# Fitting a nanobody to a patch of helices and loops

How do you grip a surface where greasy side chains lie beside exposed backbone? The side chains favor burial, while the backbone needs hydrogen-bond partners once its water is displaced. That was the problem posed by this site on a PIN domain-containing protein from Actinomycetota.

The target sequence was: MLSYYLDSSAILKIIFKEDESAALVKFITEPAITSSISRVEVLRTVQRIDPSRVQLAQSELAKINIVEPIPSILTIAENFSHEVTLRSLDAIHVATLIFLSTATGGLITYDKLMAKNAEQLGLRVLAPGTKN

The starting nanobody, 123 residues long, was: QVQLQESGGGLVQAGGSLRLSCTTSGRTFGLNVKSWFRQAPGEEREFVGAIHLLANVTDYADSVKGRFTISRDNAKNTFYLQMNSLKTEDTAVYYCAAGREMEFEDREAYDYWGQGTQVTVSS

A model of the two together, with the target as the first chain:
Amino acid sequence: MLSYYLDSSAILKIIFKEDESAALVKFITEPAITSSISRVEVLRTVQRIDPSRVQLAQSELAKINIVEPIPSILTIAENFSHEVTLRSLDAIHVATLIFLSTATGGLITYDKLMAKNAEQLGLRVLAPGTKN
Amino acid sequence: QVQLQESGGGLVQAGGSLRLSCTTSGRTFGLNVKSWFRQAPGEEREFVGAIHLLANVTDYADSVKGRFTISRDNAKNTFYLQMNSLKTEDTAVYYCAAGREMEFEDREAYDYWGQGTQVTVSS
Repeated sequence: MLSYYLDSSAILKIIFKEDESAALVKFITEPAITSSISRVEVLRTVQRIDPSRVQLAQSELAKINIVEPIPSILTIAENFSHEVTLRSLDAIHVATLIFLSTATGGLITYDKLMAKNAEQLGLRVLAPGTKN
Repeated sequence: QVQLQESGGGLVQAGGSLRLSCTTSGRTFGLNVKSWFRQAPGEEREFVGAIHLLANVTDYADSVKGRFTISRDNAKNTFYLQMNSLKTEDTAVYYCAAGREMEFEDREAYDYWGQGTQVTVSS
């Protein structure tokens, strides 16, 4: 069984029940992986939208394996070609995925720009629960 | 429609160096992964190394790390394998390949292959 990398958009689907949430939860059978920057992105979003879910968000984040943006990861992010149109934080997510290489089953994201850029890089991208 | 051609193979003394070239022709849009594989007689084709042209990352088989380096010249549609500190175990037919996927070591991930160039390392 392979662990998947989740960006903050995917983690937020777990915290806020949306149409895709049931499919996403069933799809994840191993502890997932994310960057430590996801903690900032997720918790700030939860505070803004529904502060009553902060404890739930912290509990869900605690189940996910965290990768720090070590210098090797930052070097990957800063060296993307200009054809890769990721913004800075999204570049760190995708660089973390590249650094982990074959240790993951791919990227789970519901952010269309991240998905497009990751696919252009030849990474496997999934969005469980979205229609065909 | 896409063709790859290796060159630069030959006979070299152990401890010596050799540079292989792979020239691509045709419409290469989206073929951002360039790699080298090799095959010794009676063995399976094995991964040597790869470069991703958009991510600017390289990866190498453990057996060649520190001795082999992949580089590119985009103006010439050519990428290279610089082989240093060659060993007799490096004797093989070397193939270049081009693909789209970040699955560098998976032979099935590559869309196009060259015909191969022989490298022979003598003791």

Every structure and outcome here came from computation, with no assay behind it. Numbering runs sequentially along each chain, not by an antibody scheme.

Let's get oriented. The nanobody's CDR2 loop met the target through H52 and residues 54 to 57, with V57 resting against target I76 and I98, while CDR3 contributed M102. Each variant was built on, and compared with, the best design so far, which I'll call the reference.

## L54F

Binder L54 shared a backbone hydrogen bond with target S81 and lay against S81, E83 and Q120. Versus the reference, the L54F variant was probably a far weaker binder. It could not be placed reliably, so I can only infer that the ring fitted poorly.

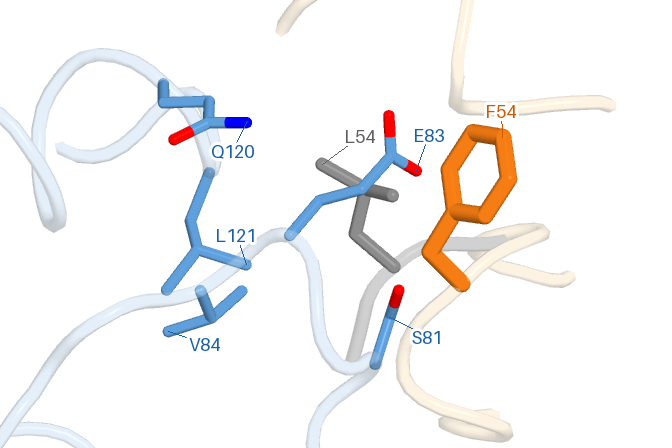
L54F is overlaid on the earlier pose, with the old side chain gray, the new one orange, and target S81, E83, V84, Q120 and L121 blue. Dashes in these pictures mark polar contacts in a single prediction; the text counts only contacts that most of the models share.

## N56D and E101D

Binder N56 hydrogen-bonded to the backbone of target N79, while E101, in CDR3, grazed target G122. With both changed to aspartate, the predicted outcome was a large loss of affinity. No dependable arrangement emerged. Aspartate lacks asparagine's hydrogen-bond donor, which might matter, but either edit could have been responsible.

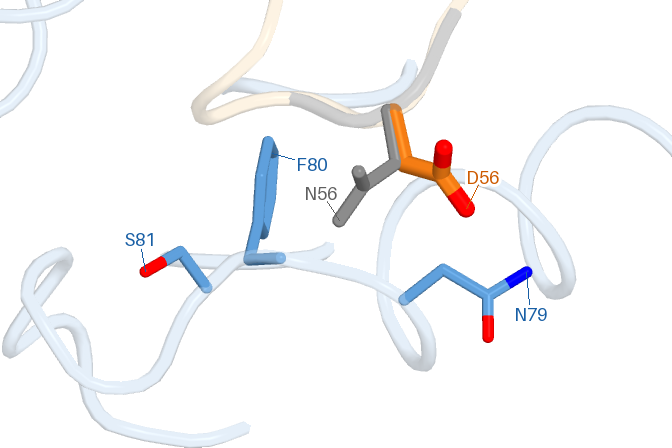
N56D is shown with target N79, F80 and S81.

## H52F

Binder H52 leaned on target L121 and hydrogen-bonded to its backbone. Against the target, H52F was predicted to perform far worse than the reference. Its position was uncertain, but phenylalanine's side chain cannot make that bond, a plausible cause.

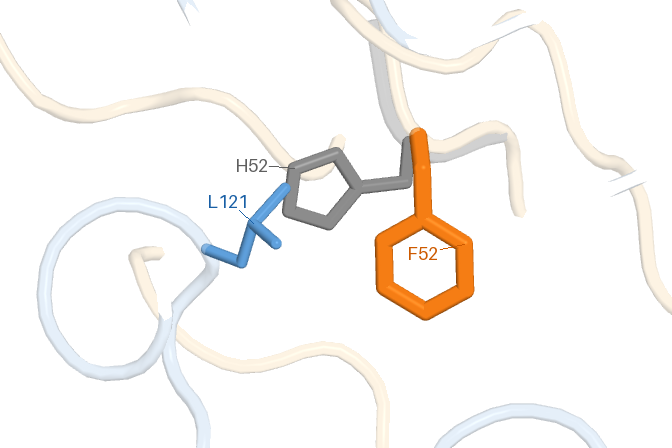
H52F is overlaid on the earlier pose beside target L121.

## N32D

Over in CDR1, N32 only brushed target Q120. Taken alone, N32D was expected to bind less tightly than the reference. It gave no trustworthy complex, and so faint an original contact does not explain the loss.

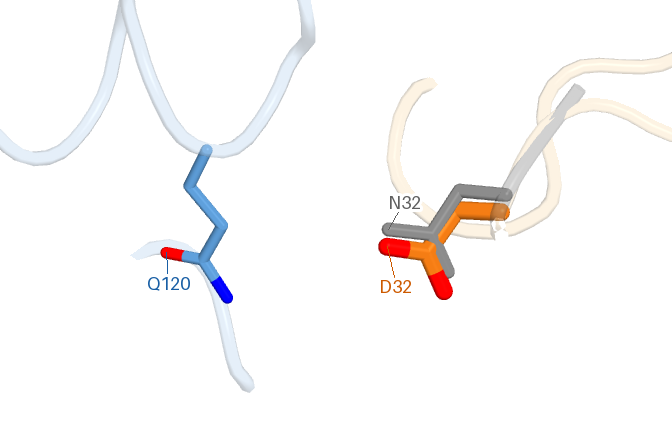
N32D is shown with target Q120.

## H52W and E101L

Here tryptophan replaced the histidine bonded to target L121, and leucine replaced the glutamate skimming target G122. The modelled binding was likely much looser than the reference's. The new contacts were unclear. Tryptophan may have been too bulky to preserve the hydrogen bond, though its effect was not separated from leucine's.

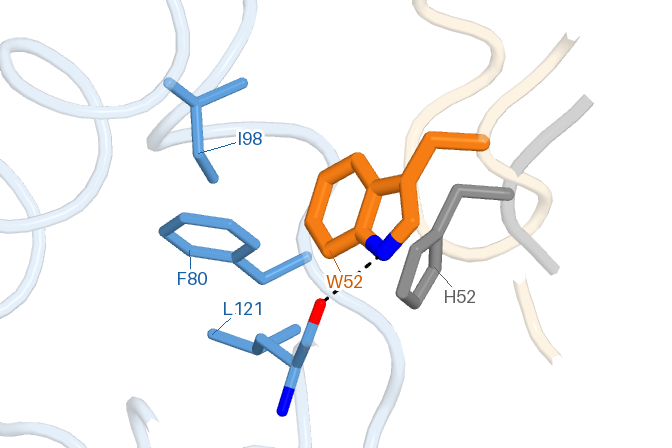
H52W is shown with target F80, I98 and L121.

## V33I and R100K

V33, in CDR1, had no consistent target contact, and R100, in CDR3, lightly touched target L121 and G122. Versus the reference, the variant with isoleucine and lysine was predicted to be the stronger binder, and both edits were carried forward.

I33 now just reached target L121, while K100 kept arginine's light contacts. Isoleucine's extra carbon may have extended the nonpolar contact, but I cannot credit either edit alone.

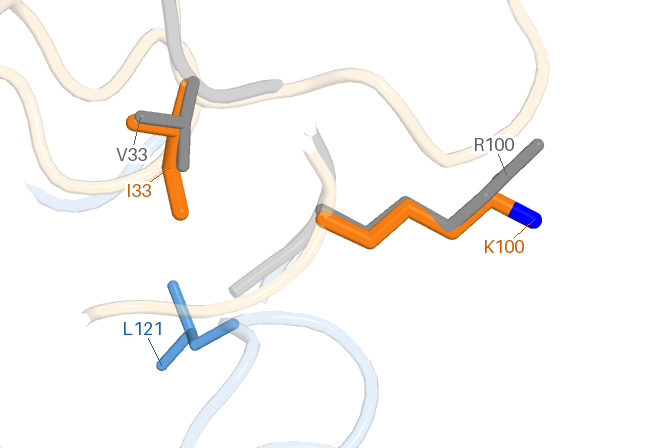
V33I and R100K are shown with target L121.

## K100L and M102L

Binder K100 skimmed target L121 and G122. M102 nestled against target I98, L121 and L123, with a backbone hydrogen bond to G122. For leucine at both positions, the prediction was a loss of affinity.

Both residues lost touch with L121 while keeping their other contacts. Perhaps branched leucine lacked the reach of the longer, flexible chains.

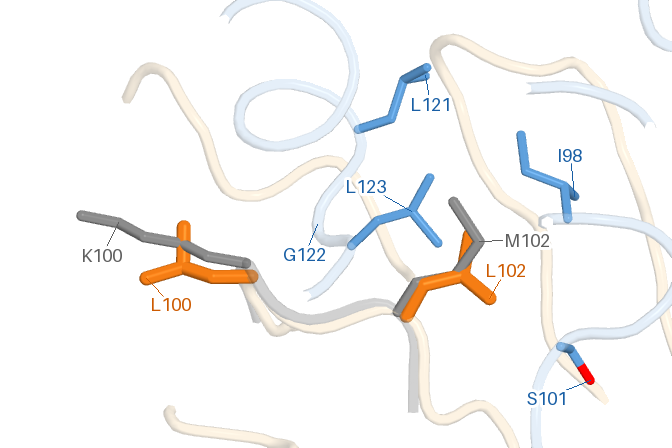
K100L and M102L are shown with target I98, S101, L121, G122 and L123.

## I33R and L54I

Binder I33 brushed target L121, and L54 sat against target S81, E83 and Q120. With arginine and isoleucine in their places, computed performance fell far below the reference's. No reliable placement was found. A charge near L121, or branching closer to the backbone at binder position 54, could have been to blame.

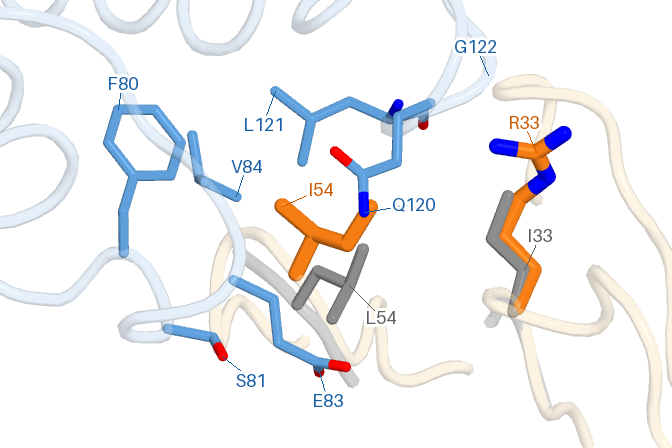
I33R and L54I are overlaid on the earlier pose near target residues including S81, E83, Q120 and L121.

## A55L

Binder A55 rested its methyl group on target F80. Would leucine suit that spot? On its own, A55L was expected to bind far less tightly than the reference. The complex was poorly defined, and my inference is that the larger side chain lacked room.

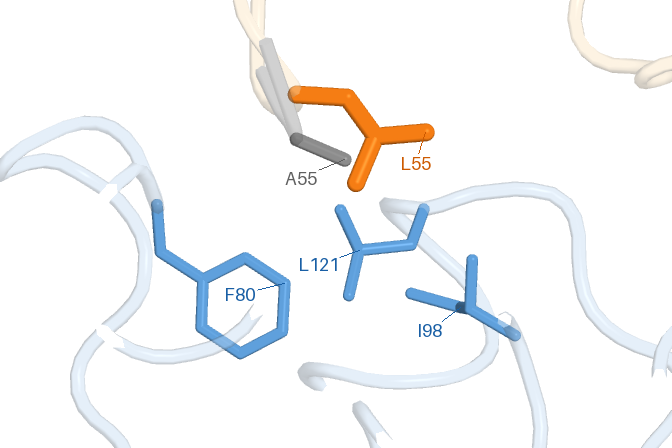
A55L is shown with target F80, I98 and L121.

## I33R and A55V

Arginine replaced the isoleucine grazing target L121, and valine replaced the alanine against target F80. Binding was predicted to be much looser than the reference's, with no convincing geometry. Crowding at position 55 would fit A55L, but I33R had also appeared in a poor variant, so the cause stayed ambiguous.

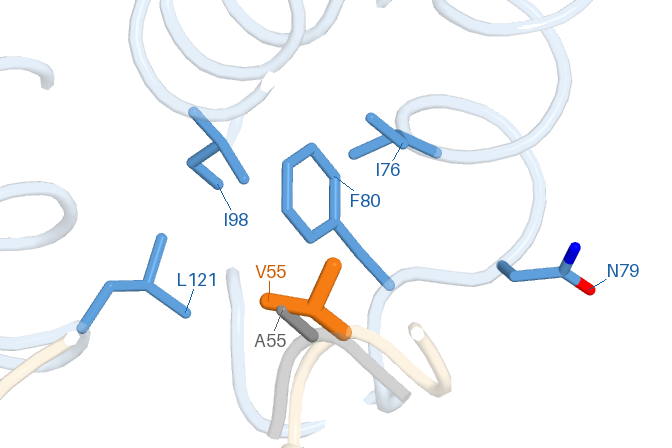
A55V is shown with target I76, N79, F80, I98 and L121.

## E105G

E105, in CDR3, made no lasting contact with the target. Versus the reference, E105G was modelled as about an equally good binder, and it was not kept. Glycine made no lasting contact either, suggesting that this side chain contributed little.

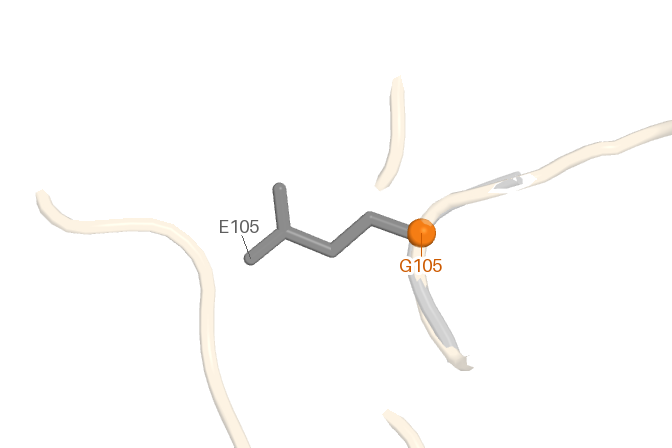
E105G is shown with no target residue close enough to draw.

## K100T

Binder K100, at the fringe of target L121 and G122, became threonine. The predicted result was lower affinity. Threonine retained both faint contacts, so these do not explain the drop. Lysine's length or positive charge may have helped, which would also fit the earlier variant containing K100L.

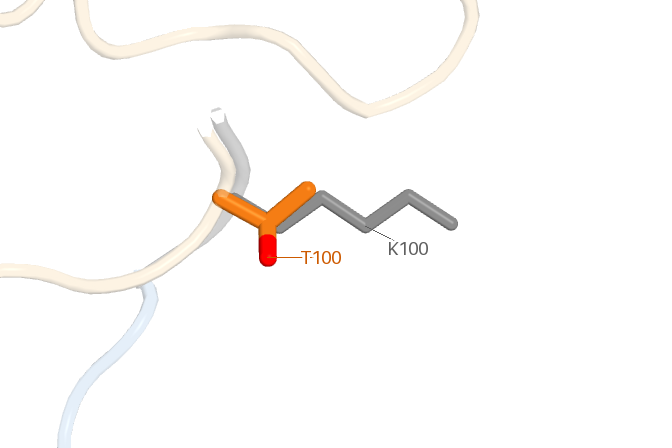
K100T is shown with no target residue within drawing range.

## E101F and M102Q

Phenylalanine replaced the glutamate near target G122, and glutamine replaced the methionine among target I98, L121 and L123. Against the target, this variant was computed to do worse than the reference.

F101 merely grazed G122. Q102 kept the backbone bond to G122 and the packing against I98 and L123, and added a hydrogen bond to the I98 backbone, but lost L121. Both replacements for methionine thus gave up L121, a possible cause, although neither was tested alone.

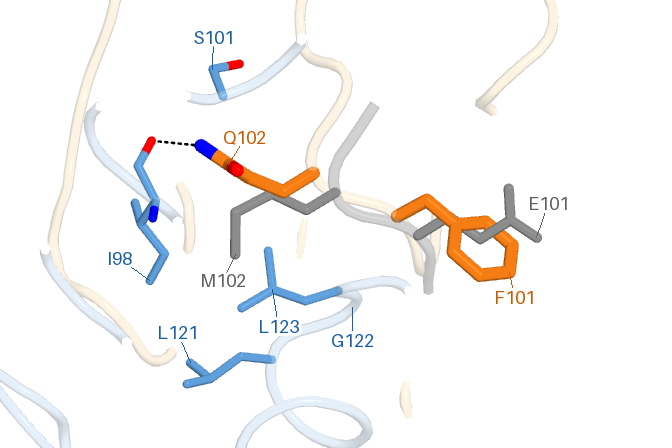
E101F and M102Q are shown with target I98, S101, L121, G122 and L123.

## E101K

This edit reversed the charge of binder E101, which only just met target G122. By itself, E101K was expected to bind more tightly than the reference, and it became the new reference.

Lysine made the same marginal contact, so packing offered no explanation. A better electrostatic match to the target is possible, though no salt bridge appeared.

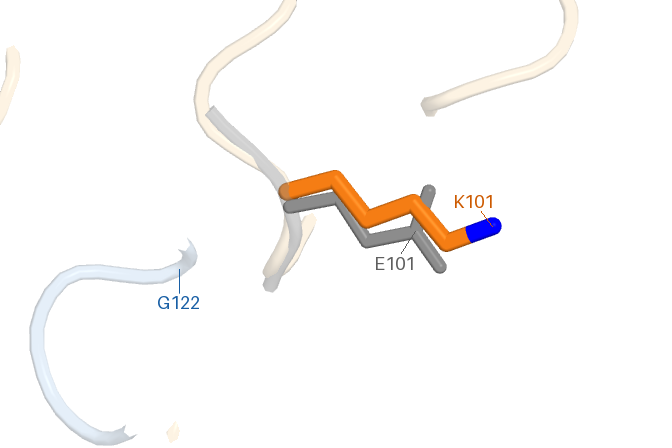
E101K is shown with target G122.

## L54Y

Tyrosine replaced the leucine lying against target S81, E83 and Q120. The modelled interaction was likely far looser than the reference's. No credible docking emerged, and as with phenylalanine, I suspect that a rigid ring was a poor match for this spot.

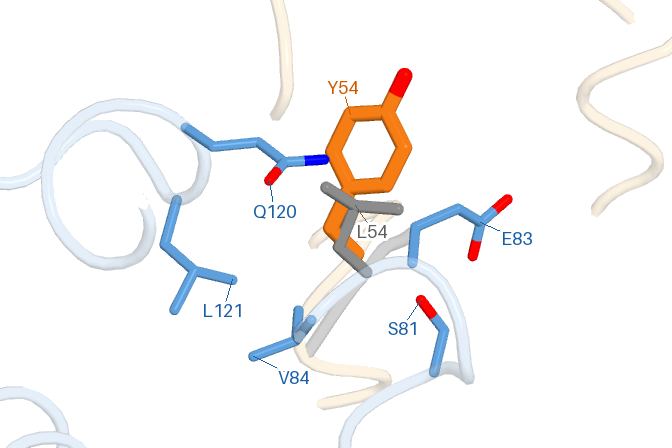
L54Y is shown with target S81, E83, V84, Q120 and L121.

## H52N

Recall that binder H52 both pressed on target L121 and bonded to its backbone. Versus the reference, H52N was predicted to bind about equally well, so histidine stayed.

Asparagine kept the hydrogen bond without the packing. Elsewhere, binder L54 stopped packing against target S81, and M102 traded packing on target L121 for G122. Set beside the phenylalanine and tryptophan variants, this suggested that a compact hydrogen-bonding group mattered more than a ring.

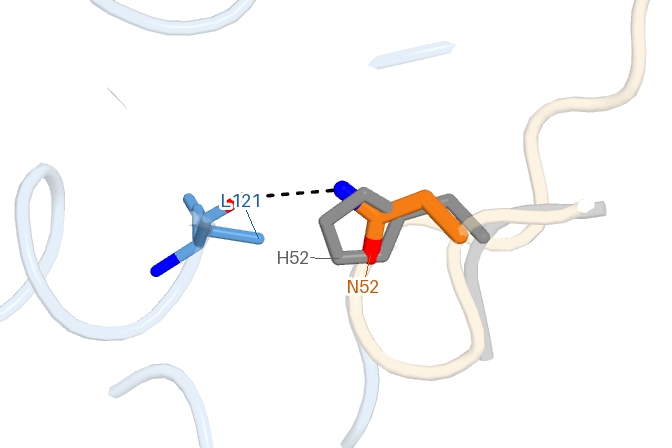
H52N is shown with target L121.

## E105S

Serine replaced binder E105, which had no regular partner on the target. Predicted performance was on par with the reference, and the edit was left behind. Serine found no partner either, consistent with a position outside the interface.

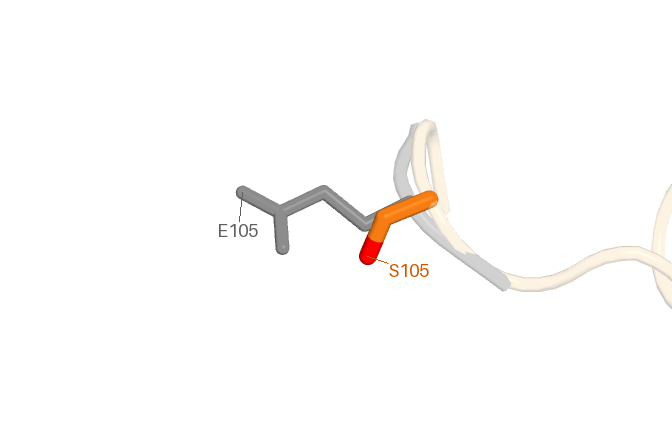
E105S is shown with no target residue near enough to include.

## L54W

Tryptophan took over from leucine beside target S81, E83 and Q120. Taken alone, L54W was expected to bind far less tightly than the reference.

W54 kept the backbone bond to S81, made another to it from its own backbone, and still touched E83, but no longer packed against S81 or Q120. Side-chain fit apparently outweighed the added bond, in keeping with the other replacements here.

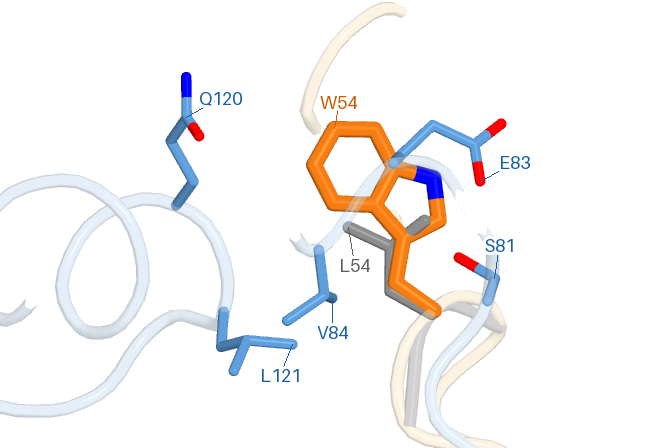
L54W is shown with target S81, E83, V84, Q120 and L121.

## V33I, R100K and E101K together

The best design carried these three edits. It was predicted to bind far better than the start, with moderate confidence in its modelled interface.

Its sequence was: QVQLQESGGGLVQAGGSLRLSCTTSGRTFGLNIKSWFRQAPGEEREFVGAIHLLANVTDYADSVKGRFTISRDNAKNTFYLQMNSLKTEDTAVYYCAAGKKMEFEDREAYDYWGQGTQVTVSS

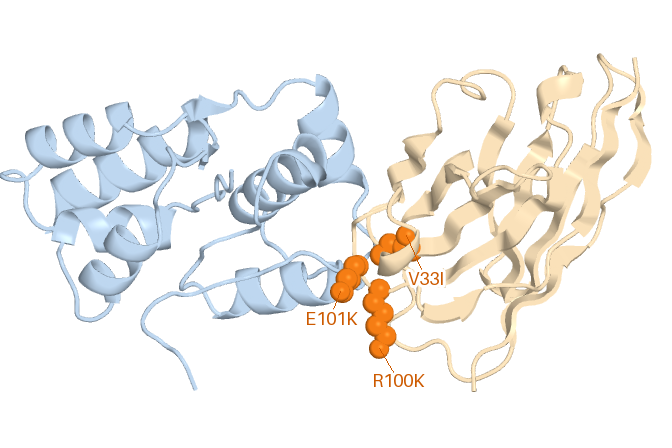
The whole final complex shows the target in pale blue, the binder in pale orange, and side chains that differ from the start as orange spheres.

So what does this target want? The predictions favored a close-fitting core that paired nonpolar packing with hydrogen bonds to the target's backbone. In CDR2, that meant histidine or asparagine at 52 for target L121, leucine at 54 along target S81, E83 and Q120, and a small alanine at 55 against target F80. Binder N56 bonded to target N79, and V57, never edited, retained its contact with target I76. In CDR3, flexible methionine at 102 spanned target I98, L121 and L123 while its backbone bonded to G122.

Around that core, the predictions favored lysine at binder position 101, and isoleucine at 33 paired with lysine at 100, while 105 tolerated glycine or serine. They argued against aromatic rings at 54, phenylalanine at 52, extra bulk at 55, aspartate at 32 and threonine at 100. More tentatively, since these edits came in pairs, they also disfavored arginine at 33, tryptophan at 52, isoleucine at 54, aspartate at 56, and giving up methionine at 102.